How a Small Helical Binder Meets the Strand and Loops of VirK

The target is VirK, a protein from the bacterium Legionella; the chain used here may be only one domain of it. The binder is a minibinder of 94 residues, built mainly from three helices. Every structure and every outcome described here is computed: a structure prediction model judges whether a mutation helps, and nothing has been measured in a laboratory.

Target sequence: MKKMFLAVFTLCSFTAQAAVELNTFQNIVDAIAEGKRITFVINLKKCTSEMPLNSAIVSVTPNAVMVIGDSRVTASDRHFTLDDPLARGTPMFDYSKFNLDSEGDASIKTTVLNASSYERLGSYQMNCKLGDGFKVFG

The site on the target combines strands and loops. The strands supply Lys109, Val112, Leu121, Gly122, Ser123 and Tyr124. The loops supply Glu50, Met51, Pro52, Leu53, Asp84, Pro85, Leu86, Ala87, Arg88, Glu119 and Arg120. The surface is therefore mixed. Leu86, Leu121, Val112 and Met51 offer greasy patches, Lys109, Arg88 and Arg120 carry positive charge, and Glu50, Asp84 and Glu119 carry negative charge. A binder has to cover the first group while answering the charges of the other two.

Starting binder sequence: SSRRERFMARLKARLRILVDRFKKQFKASGGDPDELAELAAYAAMMAYNLFKEELEEFGIEDEDFIEEAEEWMKEFMAAFYKGDFDKLFALLDQ

Modelled complex:
Amino acid sequence: MKKMFLAVFTLCSFTAQAAVELNTFQNIVDAIAEGKRITFVINLKKCTSEMPLNSAIVSVTPNAVMVIGDSRVTASDRHFTLDDPLARGTPMFDYSKFNLDSEGDASIKTTVLNASSYERLGSYQMNCKLGDGFKVFG
Amino acid sequence: SSRRERFMARLKARLRILVDRFKKQFKASGGDPDELAELAAYAAMMAYNLFKEELEEFGIEDEDFIEEAEEWMKEFMAAFYKGDFDKLFALLDQ
Repeated sequence: MKKMFLAVFTLCSFTAQAAVELNTFQNIVDAIAEGKRITFVINLKKCTSEMPLNSAIVSVTPNAVMVIGDSRVTASDRHFTLDDPLARGTPMFDYSKFNLDSEGDASIKTTVLNASSYERLGSYQMNCKLGDGFKVFG
Repeated sequence: SSRRERFMARLKARLRILVDRFKKQFKASGGDPDELAELAAYAAMMAYNLFKEELEEFGIEDEDFIEEAEEWMKEFMAAFYKGDFDKLFALLDQ
């Protein structure tokens, strides 16, 4: 089946643009204000954490991001899992709250919830620095 | 009961949930020492964060009490790392 869109595509140039690292708080605020989607890349080994054996790199593109008072960027993410180490095979949500301040201090607080009852199993927090353990792309 | 007594009672009740889940997953393990060490580290971290959250929620500001409670928590966390269930339950039953 020949689609009419073939001729339209020959008149339009599409370039794939890679997300760029946003190295300053202001660059992040500007990207949000321009409607860009923001991705957080967290290298857990470069953050202050109570899990010293954790070498994971985490990537999260939250659906909603907020700039508060020109001094904080916040976001949240609810991740479904069956693999929580204390609840393997039980549906759980990892609810993560991200906070980045204008000094480049980032915190990620994750609360582990039963997916059916929303009963809290517990929580943990990581503290990272923008441009080090906590990178932002947009 | 006093605020401190309510704090300890609720903390112990919540920690018991963690110990019960830890024991279940510990028994379900195939005996891999690295997997057991990771499980223990995760459970201990969750336990300590529960303690910090309960202190804040109850508004406990007595420095001497907090120091005593942190020493109790260190024993509790050490028992997690060792997989010492008798000690874990003994601490909860104090």

In the starting design, helices 1 and 2 make the modelled contacts. This design is the first baseline. Each variant is compared with the baseline of its moment, and a variant replaces that baseline only when it is predicted to bind better.

Binding verdict, leucine 39 to valine in the binder: predicted to be worse. Position 39 is on helix 2, where the baseline's leucine rests against Pro85 and Leu86 of the target. The valine comes only marginally near those two residues and Arg88. Valine is the shorter side chain, so it probably leaves part of this greasy patch uncovered. The baseline keeps Leu39.

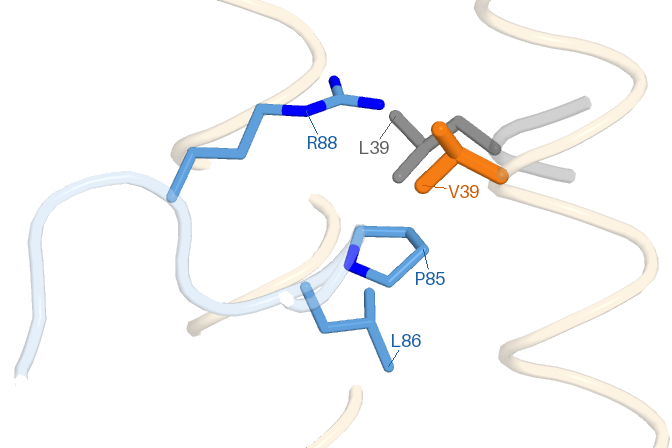
Leucine 39 to valine, with the old side chain in gray, the new one in orange and the target's Pro85, Leu86 and Arg88 in blue. The close-ups each come from a single predicted structure, whose polar contacts are dashed; the discussion ignores those that don't recur across predictions.

The binder with glutamine 25 to valine should bind the target less avidly than the baseline, according to the prediction. Residue 25 is on helix 1, and the baseline's glutamine lies over the target's Leu86. The valine touches Leu86 as well, so the local contact survives. Elsewhere, the binder's Tyr48 gains a contact with the target's Glu50 while the binder's Met45 loses one with the same residue. These small exchanges do not explain the result. Gln25 stays in the baseline.

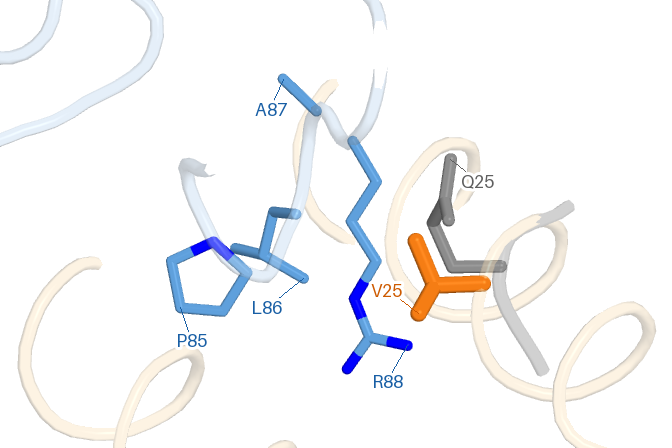
Glutamine 25 to valine on helix 1 of the binder, near Pro85, Leu86, Ala87 and Arg88 of the target.

Consider glutamine 25 to tyrosine together with glutamate 53 to glycine, a pair that is predicted to worsen binding by a large margin. In the baseline, Gln25 covers the target's Leu86 from helix 1. Glu53, on helix 2, forms salt bridges with the target's Lys109 and Arg120 and a hydrogen bond to Ser123. The model does not settle on a trustworthy arrangement for the double variant, so its new contacts cannot be read. Glycine has no side chain with which to answer the two positive charges, which may contribute to the loss. Because the mutations are made together, the share of each is unknown. Neither is carried forward.

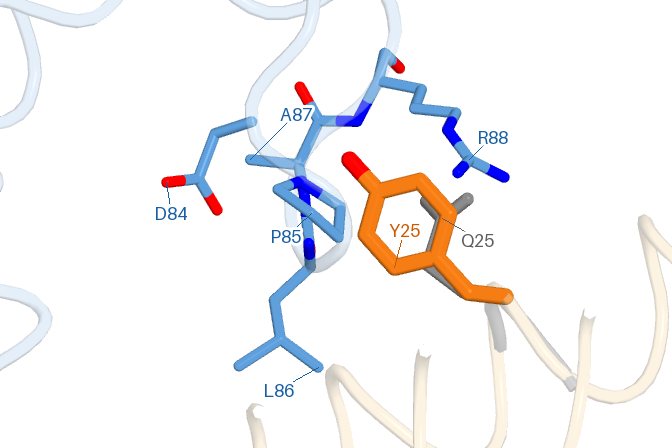
Glutamine 25 to tyrosine, laid onto the earlier design's pose, beside Asp84, Pro85, Leu86, Ala87 and Arg88 of the target.

Binding verdict, phenylalanine 22 to valine in the binder: predicted to be worse. This helix 1 residue sits at the edge of the contact in the baseline, with its ring only just reaching the target's Leu86. The valine meets Leu86 more fully, and its neighbors rearrange. The binder's Leu18 moves from the target's Leu121 to Leu86, and Arg21 gains a salt bridge with Glu119 and a hydrogen bond to the backbone of Leu121. Against that, the binder's Ala43 loses Leu86 and Met45 loses Glu50. The contacts point in both directions and do not account clearly for the decline. Phe22 remains in the baseline.

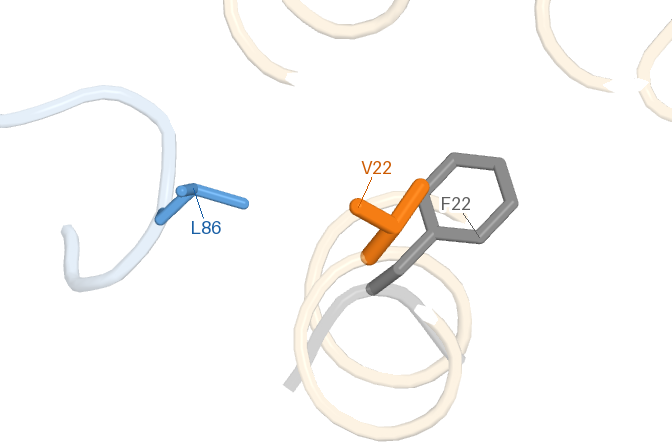
Phenylalanine 22 to valine on helix 1 of the binder, facing Leu86 of the target.

The binder with tyrosine 42 to histidine should bind the target far less avidly than the baseline, by the model's estimate. Tyr42 occupies a busy part of helix 2. In the baseline it touches Met51, Asp84, Pro85, Leu86 and Tyr124 of the target and forms a hydrogen bond to Asp84. With histidine, the model offers no arrangement that can be trusted, so the replacement contacts are unknown. Histidine is smaller and more polar than tyrosine, and it probably cannot cover the same greasy surface. This mutation stands alone, so the large predicted loss belongs to position 42. The tyrosine is retained.

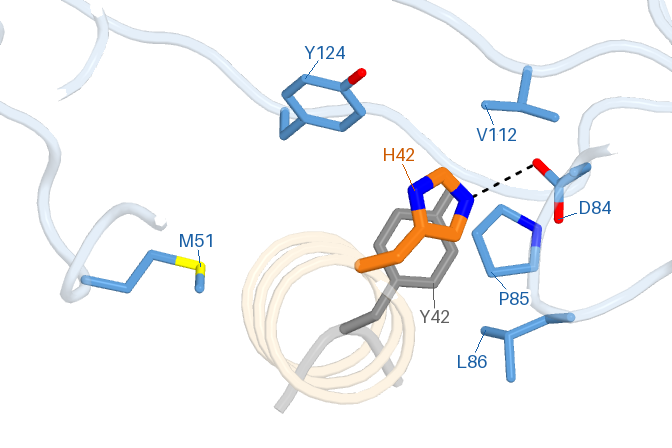
Tyrosine 42 to histidine on helix 2 of the binder, among Met51, Asp84, Pro85, Leu86, Val112 and Tyr124 of the target.

Consider arginine 21 to valine together with asparagine 49 to glycine, a pair that is predicted to improve binding. Arg21, on helix 1, lies against the target's Leu121 in the baseline; Val21 touches both Leu121 and Leu86. On helix 2, the side chain of Asn49 makes a hydrogen bond to the backbone of the target's Ser123. Gly49 has no such side chain, but its own backbone now makes a hydrogen bond to Ser123. The binder's Tyr48 gains contacts with Glu50 and Met51, and Leu50 gains one with Arg120. Tyr42 loses its contact with Tyr124, and Met45 loses Glu50. An uncharged, greasy side chain at position 21 probably suits the two target leucines better than a charged one, although the pair does not show which mutation matters more. Both are carried forward, and this variant becomes the baseline.

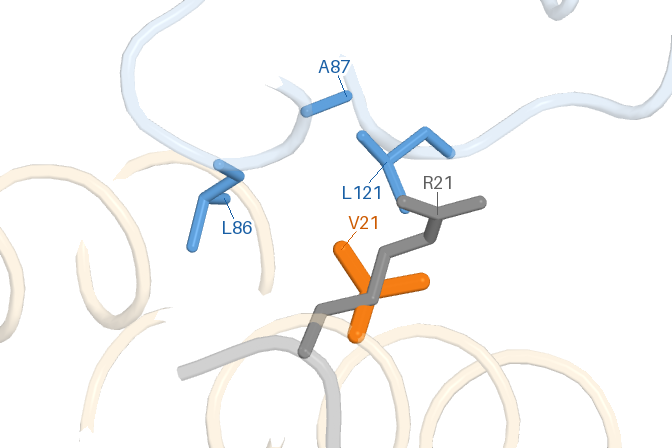
Arginine 21 to valine on helix 1 of the binder, beside Leu86, Ala87 and Leu121 of the target.

Binding verdict, valine 21 to isoleucine with tyrosine 48 to methionine in the binder: predicted to be far worse. In the new baseline, Val21 touches the target's Leu86 and Leu121, while Tyr48 on helix 2 covers Glu50 and Met51. The model finds no dependable placement for the double variant, so it cannot show what replaces those contacts. Isoleucine is only slightly larger than valine, whereas methionine gives up the aromatic ring of tyrosine. That makes the second mutation a plausible source of trouble, but the pair cannot settle the matter. The baseline keeps Val21 and Tyr48.

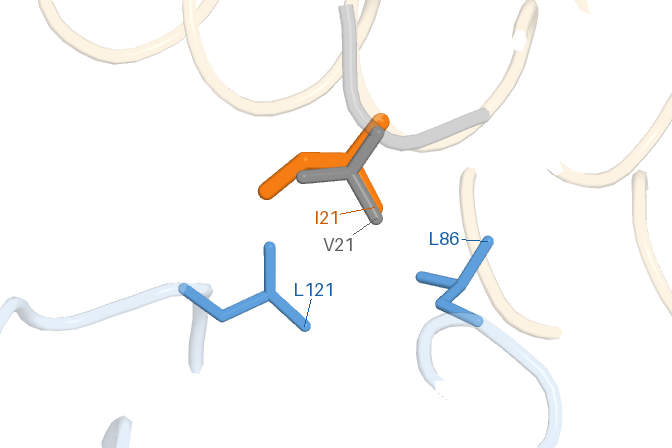
Valine 21 to isoleucine on helix 1 of the binder, facing Leu86 and Leu121 of the target.

The binder with valine 21 to alanine and glutamate 53 to aspartate should bind the target more avidly than the baseline, the model predicts. Ala21 now only grazes Leu86 and Leu121, which the valine covered more fully. Asp53 keeps the essentials of Glu53: salt bridges with the target's Lys109 and Arg120, and a hydrogen bond to Ser123. The binder's Tyr42 regains Tyr124, and Tyr81 gains a contact with Met51. Since aspartate carries the same negative charge as glutamate, it can still answer the two positive residues, which probably explains why this mutation is at least tolerated. The predicted gain itself cannot be assigned to either position. Both mutations enter the baseline.

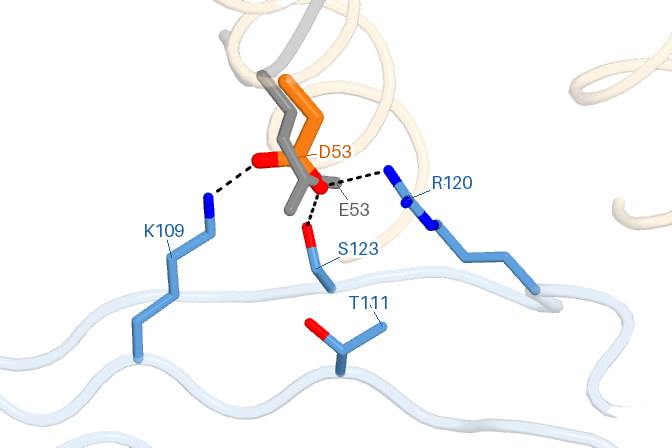
Glutamate 53 to aspartate on helix 2 of the binder, near Lys109, Thr111, Arg120 and Ser123 of the target.

Consider phenylalanine 22 to leucine together with aspartate 53 to serine, a pair that is predicted to worsen binding. Leu22 still covers the target's Leu86, as Phe22 does in the baseline. At position 53, the salt bridges with Lys109 and Arg120 disappear, as does the hydrogen bond to Ser123, and serine makes only a hydrogen bond to Lys109. Other contacts shift too. The binder's Arg14 comes to lie against Arg120, while Tyr42 loses Tyr124, Gly49 loses its backbone hydrogen bond to Ser123, and Tyr81 loses Met51. Serine is uncharged, so the lost charge pairing is a likely part of the cost, though the change at position 22 may also contribute. Phe22 and Asp53 stay.

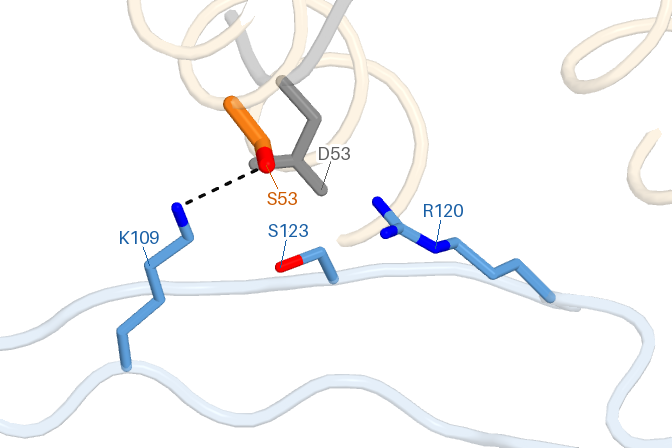
Aspartate 53 to serine on helix 2 of the binder, near Lys109, Arg120 and Ser123 of the target.

Binding verdict, methionine 77 to leucine in the binder: predicted to be improved. Position 77 is on helix 3, and the baseline's methionine has no lasting contact with the target. Leu77 rests against the target's Met51. In exchange, the binder's Tyr42 loses Tyr124 and Tyr81 loses Met51. A greasy leucine beside a greasy methionine is a favorable pairing, and this may outweigh the two lost contacts. The mutation is made alone, so the predicted gain belongs to it. Leu77 joins the baseline.

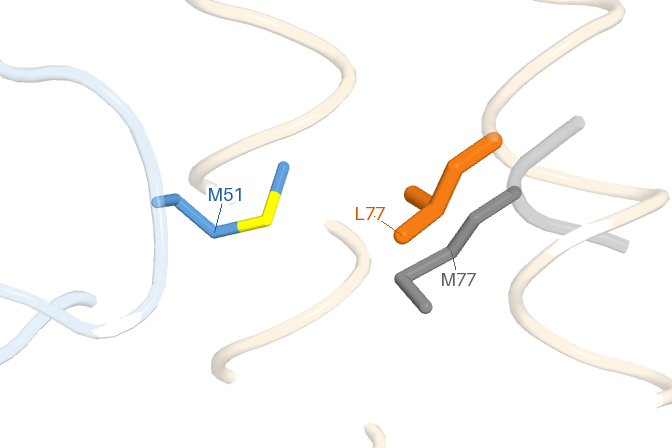
Methionine 77 to leucine on helix 3 of the binder, facing Met51 of the target.

The binder with arginine 14 to tryptophan should bind the target about as avidly as the baseline, on the model's reckoning. On helix 1, Arg14 sits close to the target's Arg120, two positive charges side by side. Trp14 removes that clash of charge and covers Glu119 and Arg120. The binder's Glu54 also gains a salt bridge with Arg120, and Met46 a contact with Ser123. These additions look helpful, yet they bring no clear predicted gain, and the contacts do not say why. The baseline keeps Arg14.

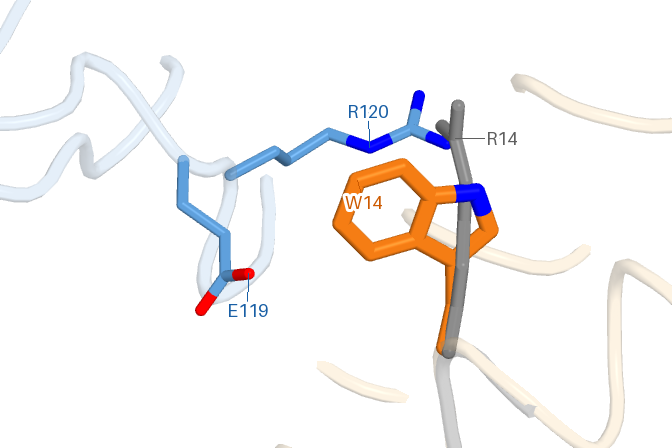
Arginine 14 to tryptophan on helix 1 of the binder, beside Glu119 and Arg120 of the target.

Consider arginine 14 to tryptophan together with methionine 46 to leucine, a pair that is predicted to leave binding about the same. Trp14 again lies against the target's Arg120, and the binder's Glu54 again gains its salt bridge there. On helix 2, Met46 touches Val112, Leu121, Gly122 and Tyr124 in the baseline; Leu46 keeps all four and adds Ser123. Both side chains are greasy and similar in size, which probably explains how little changes at position 46. Neither mutation is carried forward.

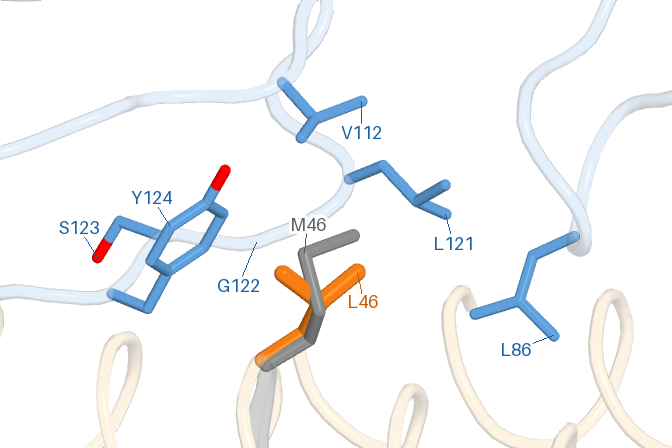
Methionine 46 to leucine, in the variant that also carries tryptophan 14, among Leu86, Val112, Leu121, Gly122, Ser123 and Tyr124 of the target.

Binding verdict, methionine 46 to leucine with isoleucine 66 to valine in the binder: predicted to be steady. Leu46 holds Leu121, Gly122 and Tyr124, gains Ser123 and this time loses Val112. Residue 66, on helix 3, has no lasting contact with the target as isoleucine or as valine. With one greasy side chain traded for another at each position, a small effect is unsurprising. The baseline is unchanged.

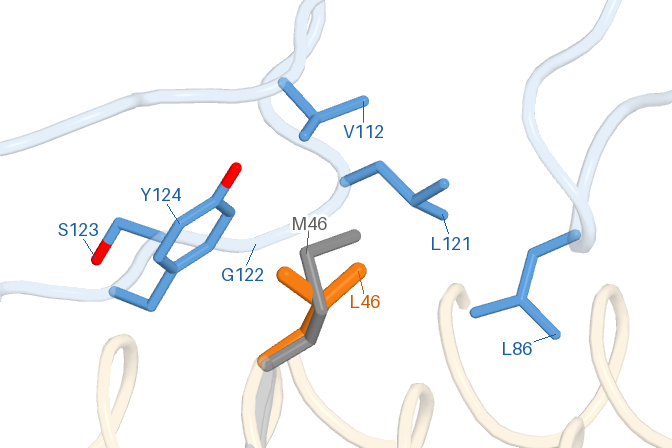
Methionine 46 to leucine, in the variant that also carries valine 66, among Leu86, Val112, Leu121, Gly122, Ser123 and Tyr124 of the target.

The binder with glutamate 35 to lysine and glycine 83 to arginine should bind the target about as avidly as the baseline, in the model's view. Residue 35 is on helix 2 and residue 83 is in a loop. Neither has a lasting contact with the target before or after the change, even though both mutations add positive charge. Their lack of contact with the target is the likely reason for the small effect. The baseline keeps Glu35 and Gly83.

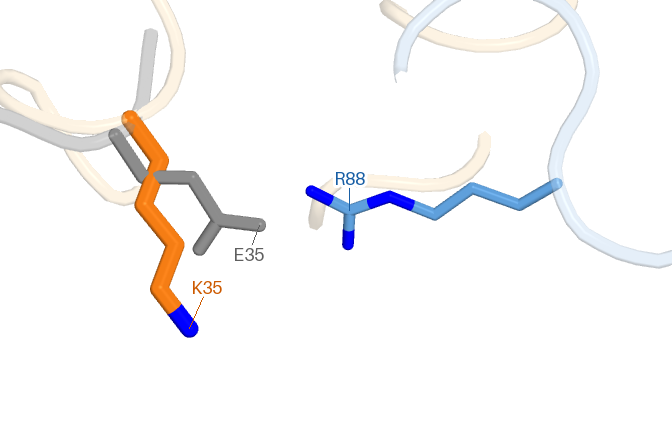
Glutamate 35 to lysine on helix 2 of the binder, shown with Arg88 of the target.

Consider methionine 73 to isoleucine, which is predicted to leave binding about the same. Position 73 is on helix 3, and neither side chain makes a lasting contact with the target. Here one greasy residue replaces another away from the interface, so little change is to be expected. Met73 stays.

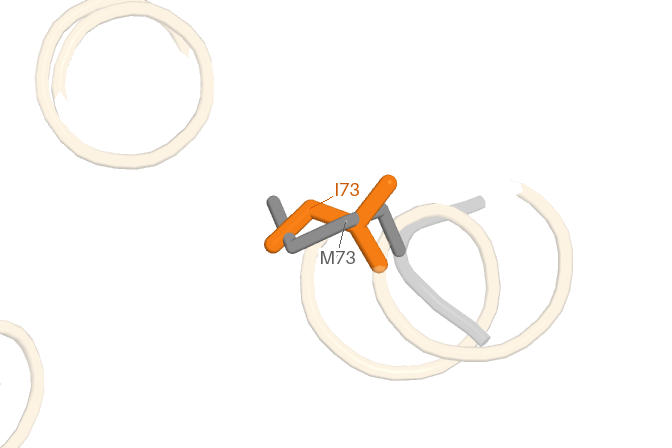
Methionine 73 to isoleucine on helix 3 of the binder, with no target residue close enough to be drawn.

Binding verdict, alanine 40 to valine with methionine 45 to phenylalanine in the binder: predicted to be worse. Both positions are on helix 2. Residue 40 has no lasting contact with the target in either form. Met45 touches Met51 and Tyr124 in the baseline, and Phe45 touches both of those plus Ser49 and Leu53. The wider contact does not bring stronger predicted binding. Phenylalanine's ring is bulkier and stiffer than methionine's flexible chain and may fit less comfortably, but valine 40 could also be responsible. Neither mutation is kept.

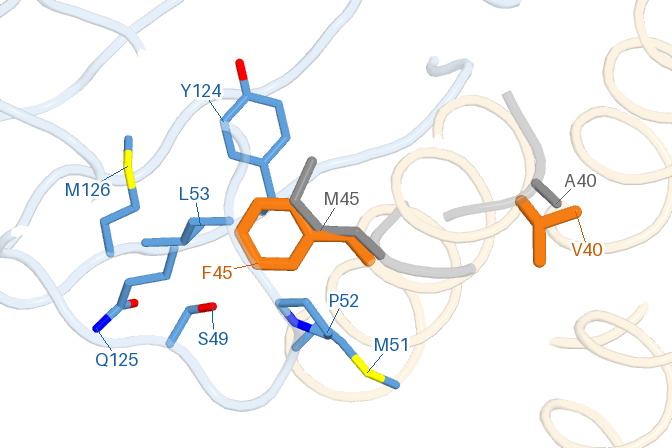
Methionine 45 to phenylalanine and alanine 40 to valine on helix 2 of the binder, near Ser49, Met51, Pro52, Leu53, Tyr124, Gln125 and Met126 of the target.

The binder with methionine 45 to tyrosine should bind the target far less avidly than the baseline, the prediction suggests. Tyr45 touches Ser49, Met51, Leu53 and Tyr124 of the target, and its side chain adds a hydrogen bond to the backbone of Gln125. At the same time, the binder's Lys52 loses its salt bridge with the target's Glu50. That lost pairing of opposite charges may be part of the cost, though it hardly seems enough to explain so large a decline. The mutation is made alone, so position 45 itself is sensitive in the model. Met45 remains.

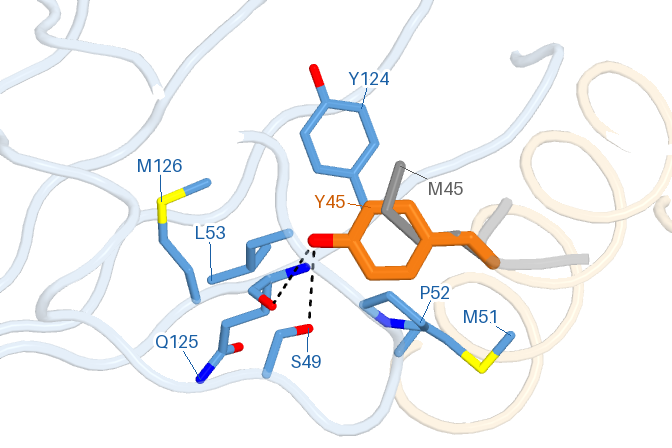
Methionine 45 to tyrosine on helix 2 of the binder, near Ser49, Met51, Pro52, Leu53, Tyr124, Gln125 and Met126 of the target.

The best design overall is therefore the baseline that gained leucine 77. It differs from the start at four positions, with alanine 21, glycine 49, aspartate 53 and leucine 77, and it is predicted to bind far better than the starting design.

Final binder sequence: SSRRERFMARLKARLRILVDAFKKQFKASGGDPDELAELAAYAAMMAYGLFKDELEEFGIEDEDFIEEAEEWMKEFLAAFYKGDFDKLFALLDQ

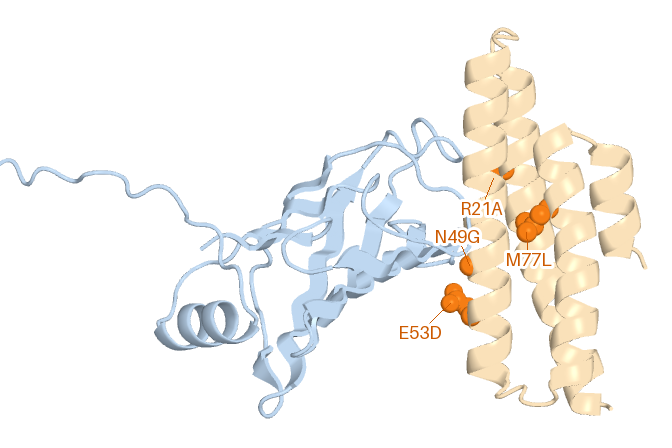
The whole final complex, with the target in pale blue, the binder in pale orange and the side chains that differ from the start as orange spheres.

What the predictions favor is a binder whose second helix carries most of the interface. Tyrosine suits position 42, where it covers Pro85 and Leu86 and forms a hydrogen bond to Asp84; histidine is strongly disfavored. Leucine suits position 39 better than the shorter valine. Methionine is favored at position 45, since tyrosine is predicted to be much worse alone and phenylalanine worse alongside another change, even though both touch more of the target. Position 46 wants a greasy side chain, and methionine and leucine appear interchangeable in the pairs tried.

Position 53 should carry a negative charge to meet Lys109 and Arg120. Glutamate and aspartate both do so, while glycine and serine appear only in pairs that are predicted to bind worse. Glycine at position 49 keeps a backbone hydrogen bond to Ser123, but its predicted benefit is not separated from that of the change at position 21. There, valine and then alanine each appear in a pair with a predicted gain, which hints that a small, uncharged residue suits the spot better than arginine; isoleucine appears only in a pair predicted to be far worse. Tyrosine 48 covers Glu50 and Met51 and is best left alone, although its one replacement was tested only in that same pair.

On helix 1, glutamine at 25 and phenylalanine at 22 are each favored over valine, for reasons the contacts leave unclear. On helix 3, leucine at 77 gives the clearest single predicted gain by reaching Met51, while the changes tried at 66 and 73 matter little. The broader lesson from these predictions is to match greasy residues to Leu86, Leu121 and Met51, to keep an acid facing Lys109 and Arg120, and not to assume that a larger side chain with more contacts will raise the predicted affinity.